A Minibinder for Holo-[acyl-carrier-protein] Synthase

A loop leucine stood out in the target site, surrounded by side chains from separate stretches of an 82-residue minibinder. The target was bacterial holo-[acyl-carrier-protein] synthase. All structures and binding effects here were computed rather than measured, and may be mistaken.

Target sequence: MPNSFMILGIGIDLIETARVAEKLGRSPGLRAKVFSPAEIAYCERMADPAQHFAGRFAAKEALLKALGFGLNGYLDLCDATVENNELGAPFFNFAGELKNIVAERGVARIHLSITHIQLAASAVVILEG

Starting binder: MRERLLAINDGADWGDPESRQRAIDQMVRALEAVAPPESKQDMESEFDLADDPGQTWNALLFFIKELDPEAAAELLRRARAQ

Predicted starting complex, target first:
Amino acid sequence: MPNSFMILGIGIDLIETARVAEKLGRSPGLRAKVFSPAEIAYCERMADPAQHFAGRFAAKEALLKALGFGLNGYLDLCDATVENNELGAPFFNFAGELKNIVAERGVARIHLSITHIQLAASAVVILEG
Amino acid sequence: MRERLLAINDGADWGDPESRQRAIDQMVRALEAVAPPESKQDMESEFDLADDPGQTWNALLFFIKELDPEAAAELLRRARAQ
């Protein structure tokens, strides 16, 4: 019997790859506000960086939805860094106030899955506590 | 800007989705009126990527915080009290 098995939040997001690519191209400052340096370096190493940027963007938006702040909260998106483990699976690495917010909510585990095709990327986030 | 943002917040019915959306749109316009040109381009791009009010709110607070951190903090405090 798991001690902390309770779903505290679920979020899903779907976004068009071309929309993300267009806005990041027009607004270089936006890239740095949304993505950490490590995320930018990772995405730019990929054969199709736009798909990977879109996937990480979707992941951060899914996290925002899963936290369920509605209009009662705020997070810096670049503080929710998406990283890949040794098997290539994505996970969040939190910085700043987001670390405290997640802990105060009682979140014990965060599940993240990202998928993309040429036209779109999607992510799902599940907060378990 | 602060005064306008707080007036919009206090005048909105945050439980009503249409009133909520109008308030957010009004705050976006108020911020755009005073934002530096470079920030306006970033704001337009991020707001265009937002597909729901929560996403727009988070982006809005980010840009407010850059211009007037106390205004952002007060908006959050008032939103939590609702």

Each step applied one or more swaps to the incumbent, the best design so far, and was judged against it.

1. D52->L + N58->Y changed a loop aspartate that grazed target K65 and a helix 4 asparagine that lay against target L64 and Y74 and hydrogen-bonded to the L75 backbone. The sequence containing both was predicted to bind far more loosely, and was dropped. It could not be placed reliably on the target. Losing the backbone bond may have mattered, but neither swap was tested alone.

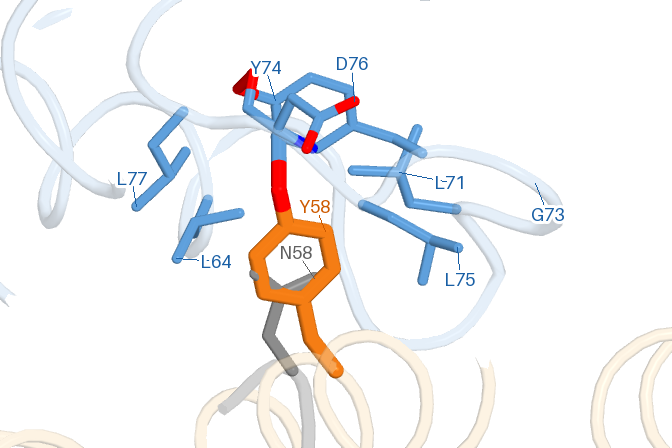
Swap N58->Y, with the old side chain gray, the new one orange and target residues, including L64, Y74 and L75, blue. These views use one predicted model apiece and draw its polar contacts as dashes; the discussion ignores those that don't recur across predictions.

2. W57->M replaced a helix 4 tryptophan that rested on target L71 and hydrogen-bonded to the backbone of L71 and G73. The prediction was affinity-neutral, and the incumbent stayed. Methionine lost the bonds but still touched L71, as binder L61 now did too, suggesting that nonpolar cover of this leucine sufficed.

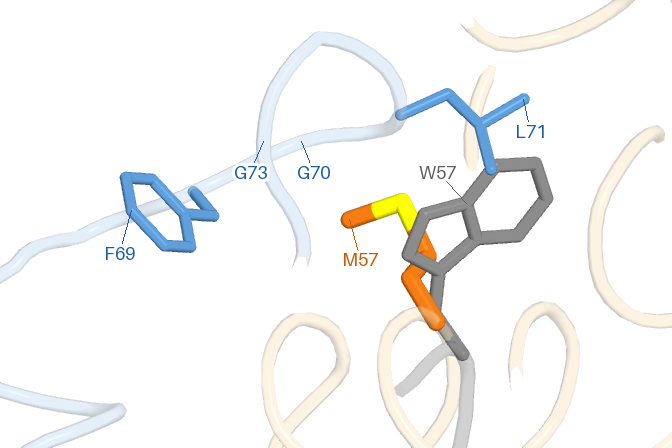
Swap W57->M beside target F69, G70, L71 and G73.

3. P53->V altered a helix 4 proline that only brushed target L71. The computed result was a large setback, and proline was kept. No dependable pose emerged. So slight a contact did not explain the loss, though proline's rigid ring may have shaped the start of the helix.

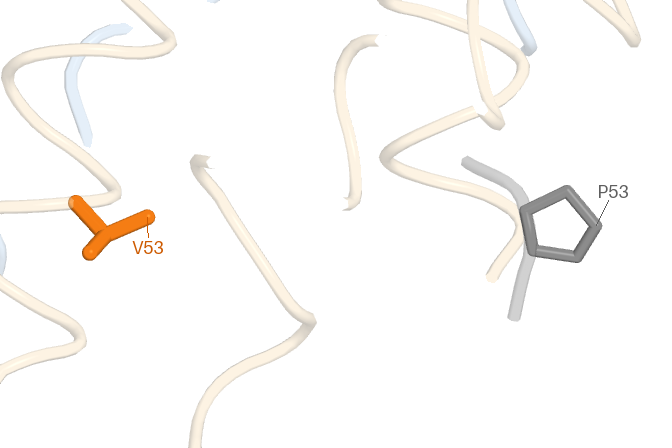
Swap P53->V laid onto the incumbent's pose, with no target residue close enough to draw.

4. D51->W removed a loop aspartate's salt bridge to target R19. The variant's predicted affinity came out far behind the incumbent's, and it was set aside. Its position on the target was uncertain. A bulky, uncharged ring probably suited this charged patch less well than a small acid.

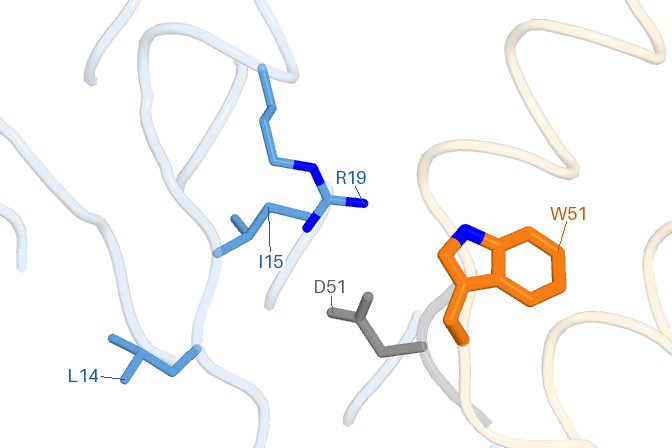
Swap D51->W laid onto the incumbent's pose, near target L14, I15 and R19.

5. E46->W exchanged a helix 3 glutamate that lay against target L30. With this swap, binding was expected to be far better, and the variant became the incumbent. Tryptophan kept L30 and also reached target V34 and L77. Its broad ring probably filled a hydrophobic patch that a charged side chain had matched poorly.

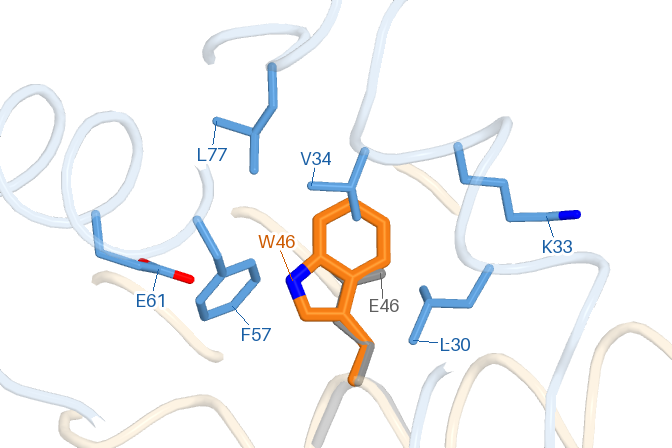
Swap E46->W among target residues including L30, V34, F57 and L77.

6. D51->Q + K65->H changed the aspartate, paired with target R19 but near the like-charged D13, and a helix 4 lysine that skimmed target Y74. This sequence was predicted to bind much more loosely, and was discarded. No reliable pose was obtained. Together with step 4, the result suggested a need for acid at binder position 51, although the histidine could also have been responsible.

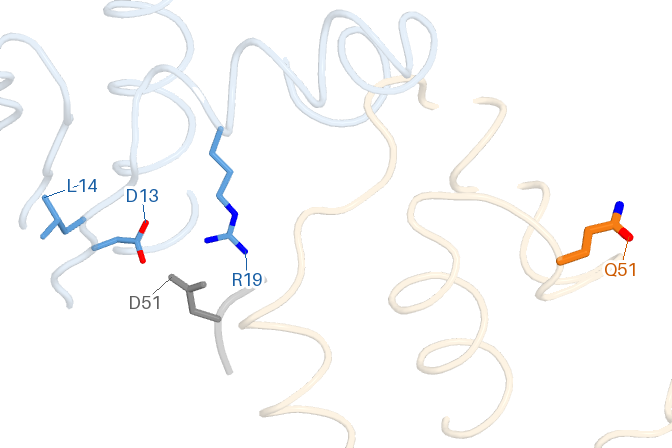
Swap D51->Q laid onto the incumbent's pose, near target D13, L14 and R19.

7. D48->E lengthened a helix 3 acid that formed salt bridges with target R19 and K23. The swap was modelled as affinity-neutral and was not adopted. Glutamate lost the R19 bridge but kept the one to K23, and its backbone still hydrogen-bonded to R19. Side-chain length seemed to matter little here.

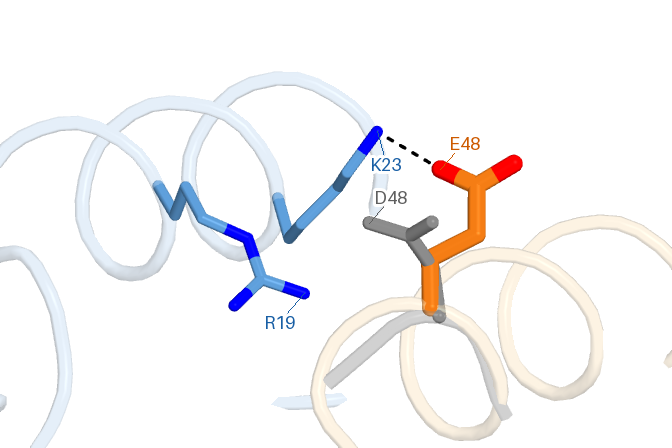
Swap D48->E beside target R19 and K23.

8. D42->L + F62->L replaced two neighbours of target K33. The helix 3 aspartate had bridged to that lysine, touched target G29 and L30, and hydrogen-bonded to the L30 backbone, while the helix 4 phenylalanine had lain against target K33 and Y74. The prediction was a severe setback, and the incumbent stood. Binder L42 still packed in place but made neither polar bond, and L62 touched target Y74 and D76 but not K33. The lost polar bonding, the lost ring or both may have been to blame.

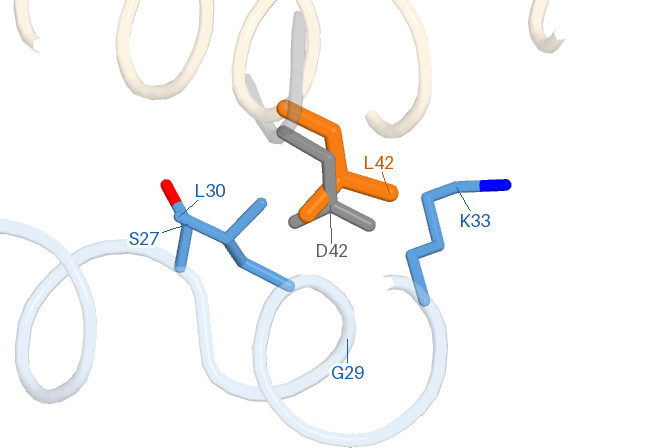
Swap D42->L beside target S27, G29, L30 and K33.

9. L76->E put an acid in place of a helix 5 leucine that covered target G73 and Y74. Computed affinity fell behind the incumbent's, so leucine remained. Glutamate touched only Y74. A charged group was probably a poor partner for the glycine, where a nonpolar side chain could lie close to the backbone.

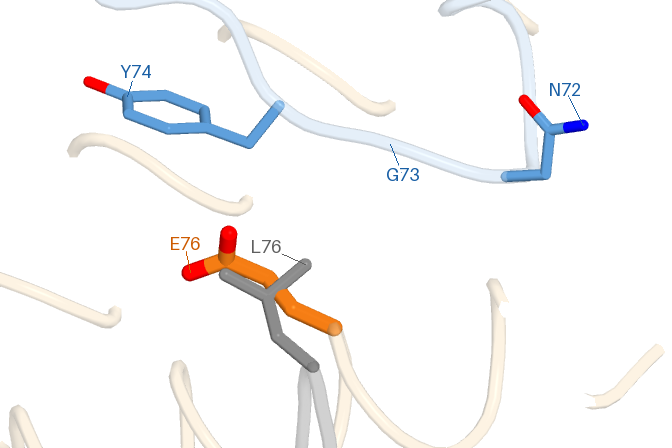
Swap L76->E beside target N72, G73 and Y74.

10. A35->M enlarged a loop alanine that had no lasting contact with the target. Binding was expected to be better with this swap, and it was carried forward. Methionine made no lasting contact either, so the interface did not explain the gain.

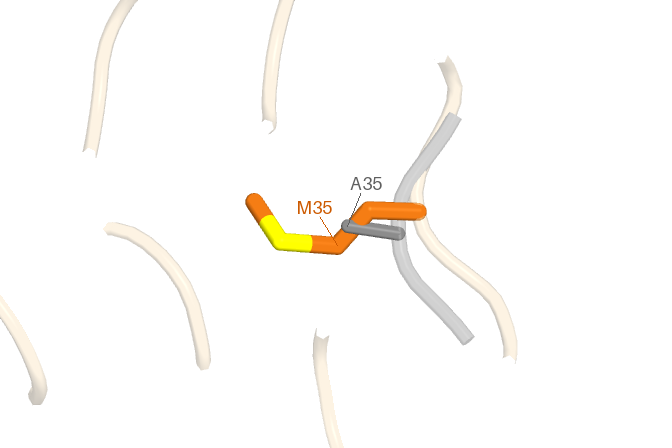
Swap A35->M, with no target residue close enough to draw.

11. L61->I reshaped a helix 4 side chain that leaned on target Y74. The sequence was predicted to bind about as tightly as before, and the incumbent was retained. Isoleucine met the same tyrosine, and binder W57 gained a hydrogen bond to the target G73 backbone. The two isomers appeared to serve equally well.

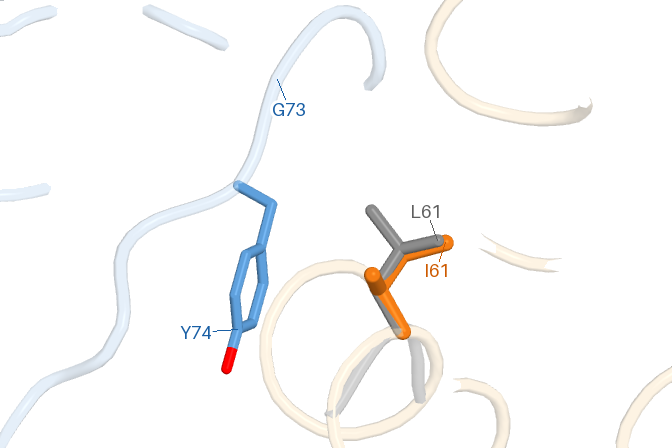
Swap L61->I beside target G73 and Y74.

12. L61->I + Q82->R combined the same swap beside target Y74 with a change to the terminal glutamine, which had no regular target partner. The pair was predicted to be affinity-enhancing, and both entered the incumbent. Arginine hydrogen-bonded to target N72 and the L71 backbone, the contacts of step 11 recurred, and binder I24 settled against L71. Since isoleucine alone had been neutral, the gain probably came from arginine, whose long side chain could carry hydrogen-bond donors to the loop.

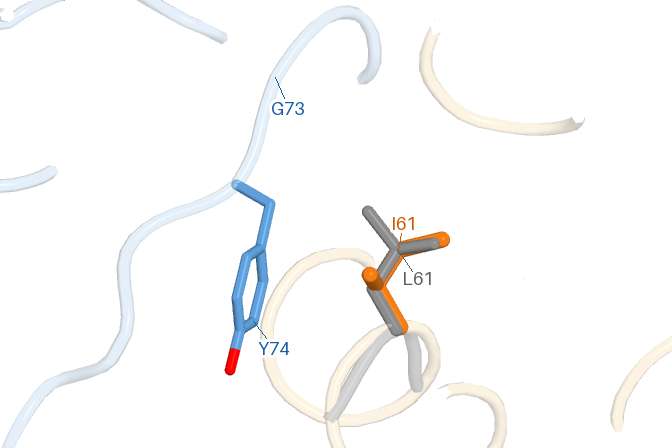
Swap L61->I in the paired variant, beside target G73 and Y74.

13. W46->L + R82->Q changed the tryptophan lying on target L30, V34, F57 and L77 and the arginine bonded to target L71 and N72. The modelled result was a setback, and neither swap was kept. Leucine reached only L30 and F57, glutamine did not hold the loop, and binder I24 left L71. Both losses plausibly contributed, in unknown shares.

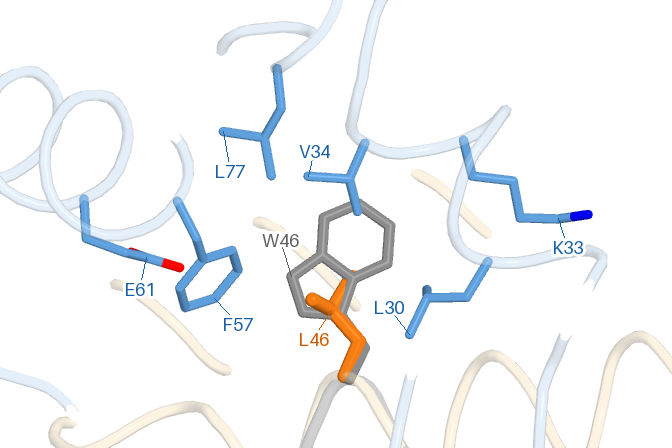
Swap W46->L among target residues including L30, V34, F57 and L77.

14. D42->N + D52->E altered the aspartate bridged to target K33 and the one that grazed target K65. Predicted affinity came out even with the incumbent, which stayed. Asparagine lost the salt bridge but preserved the packing and the bond to the target L30 backbone, while glutamate gained a bridge to target K65. Charge at binder position 42 thus seemed dispensable, unless the new bridge had offset its loss.

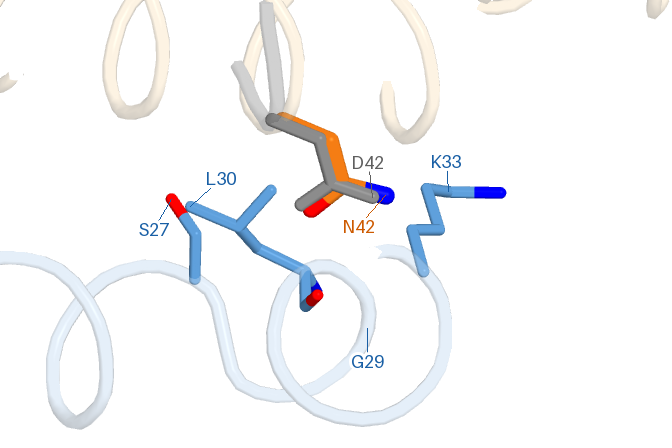
Swap D42->N beside target S27, G29, L30 and K33.

15. D48->Q neutralised the acid paired with target K23. Binding was expected to be comparable, and aspartate was left in place. Glutamine still lay against the lysine and made a hydrogen bond to it, apparently an adequate substitute for the salt bridge.

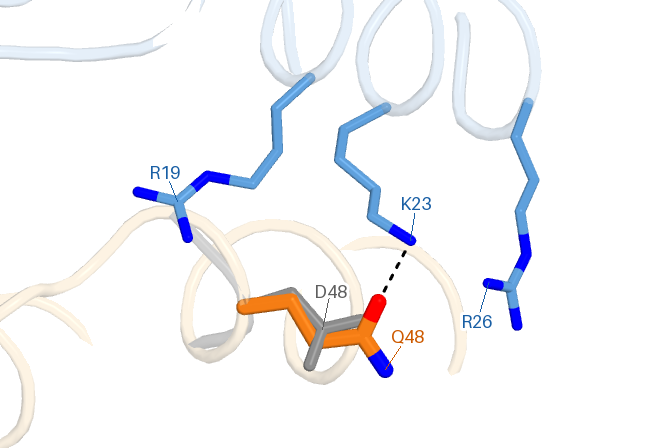
Swap D48->Q beside target R19, K23 and R26.

16. Q55->N shortened a helix 4 amide that touched and hydrogen-bonded to target E61. The sequence was modelled to bind with much the same tightness, and was not taken up. Asparagine kept the bond and also touched target L64, so either amide seemed to fit.

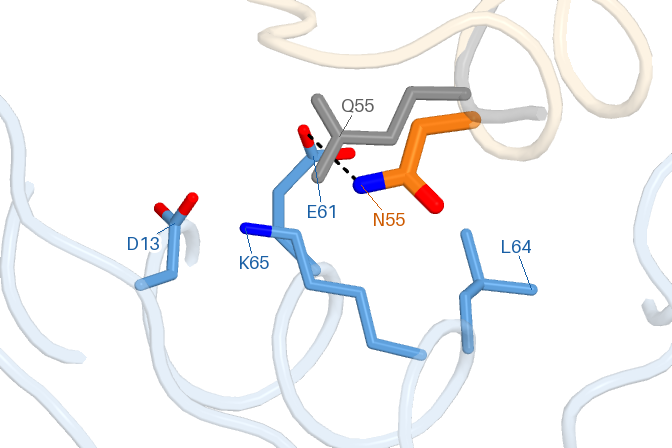
Swap Q55->N near target D13, E61, L64 and K65.

17. Q55->A + E66->Q removed that same amide and neutralised a helix 4 glutamate bridged to target K33. The computed change was neutral, and the incumbent held. Alanine scarcely reached target E61 and L64, and glutamine had no persistent partner. Both polar links vanished without evident cost, which suggested that neither contributed much.

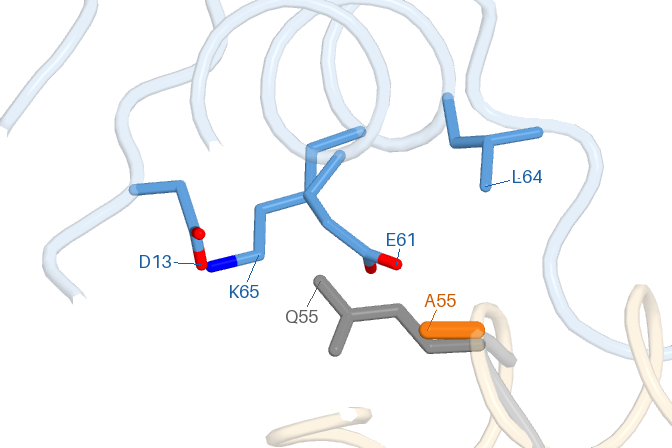
Swap Q55->A near target D13, E61, L64 and K65.

The best design overall was that of step 12, carrying A35->M + E46->W + L61->I + Q82->R. It was predicted to bind far better than the start, and its interface was modelled with confidence.

Final binder: MRERLLAINDGADWGDPESRQRAIDQMVRALEAVMPPESKQDMESWFDLADDPGQTWNALIFFIKELDPEAAAELLRRARAR

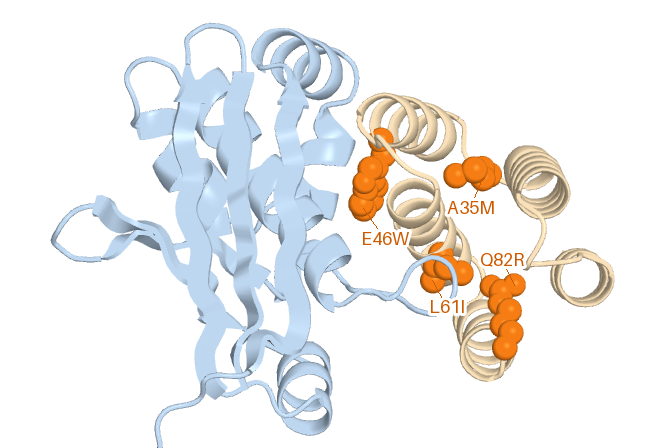
The final complex, with the target pale blue, the binder pale orange and side chains that differ from the start as orange spheres.

Above all, the predictions favored a large aromatic side chain at binder position 46, against target L30, V34, F57 and L77. Along the target loop from L71 to Y74, they favored arginine at binder position 82 and leucine at 76, and accepted tryptophan or methionine at 57 and leucine or isoleucine at 61. Binder L49, never varied, lay against target I15, V20 and F57. Methionine at binder position 35 and proline at 53 were preferred for reasons the contacts did not show, while positions 48, 55 and 66 tolerated the substitutes tried.

The predictions argued against an acid at binder position 76 and against giving up the small acid at 51, which paired with target R19 or K65. Less certainly, because the evidence came from paired swaps, they favored keeping small hydrogen-bonding side chains at binder positions 42 and 58, an acid at 52 and phenylalanine at 62.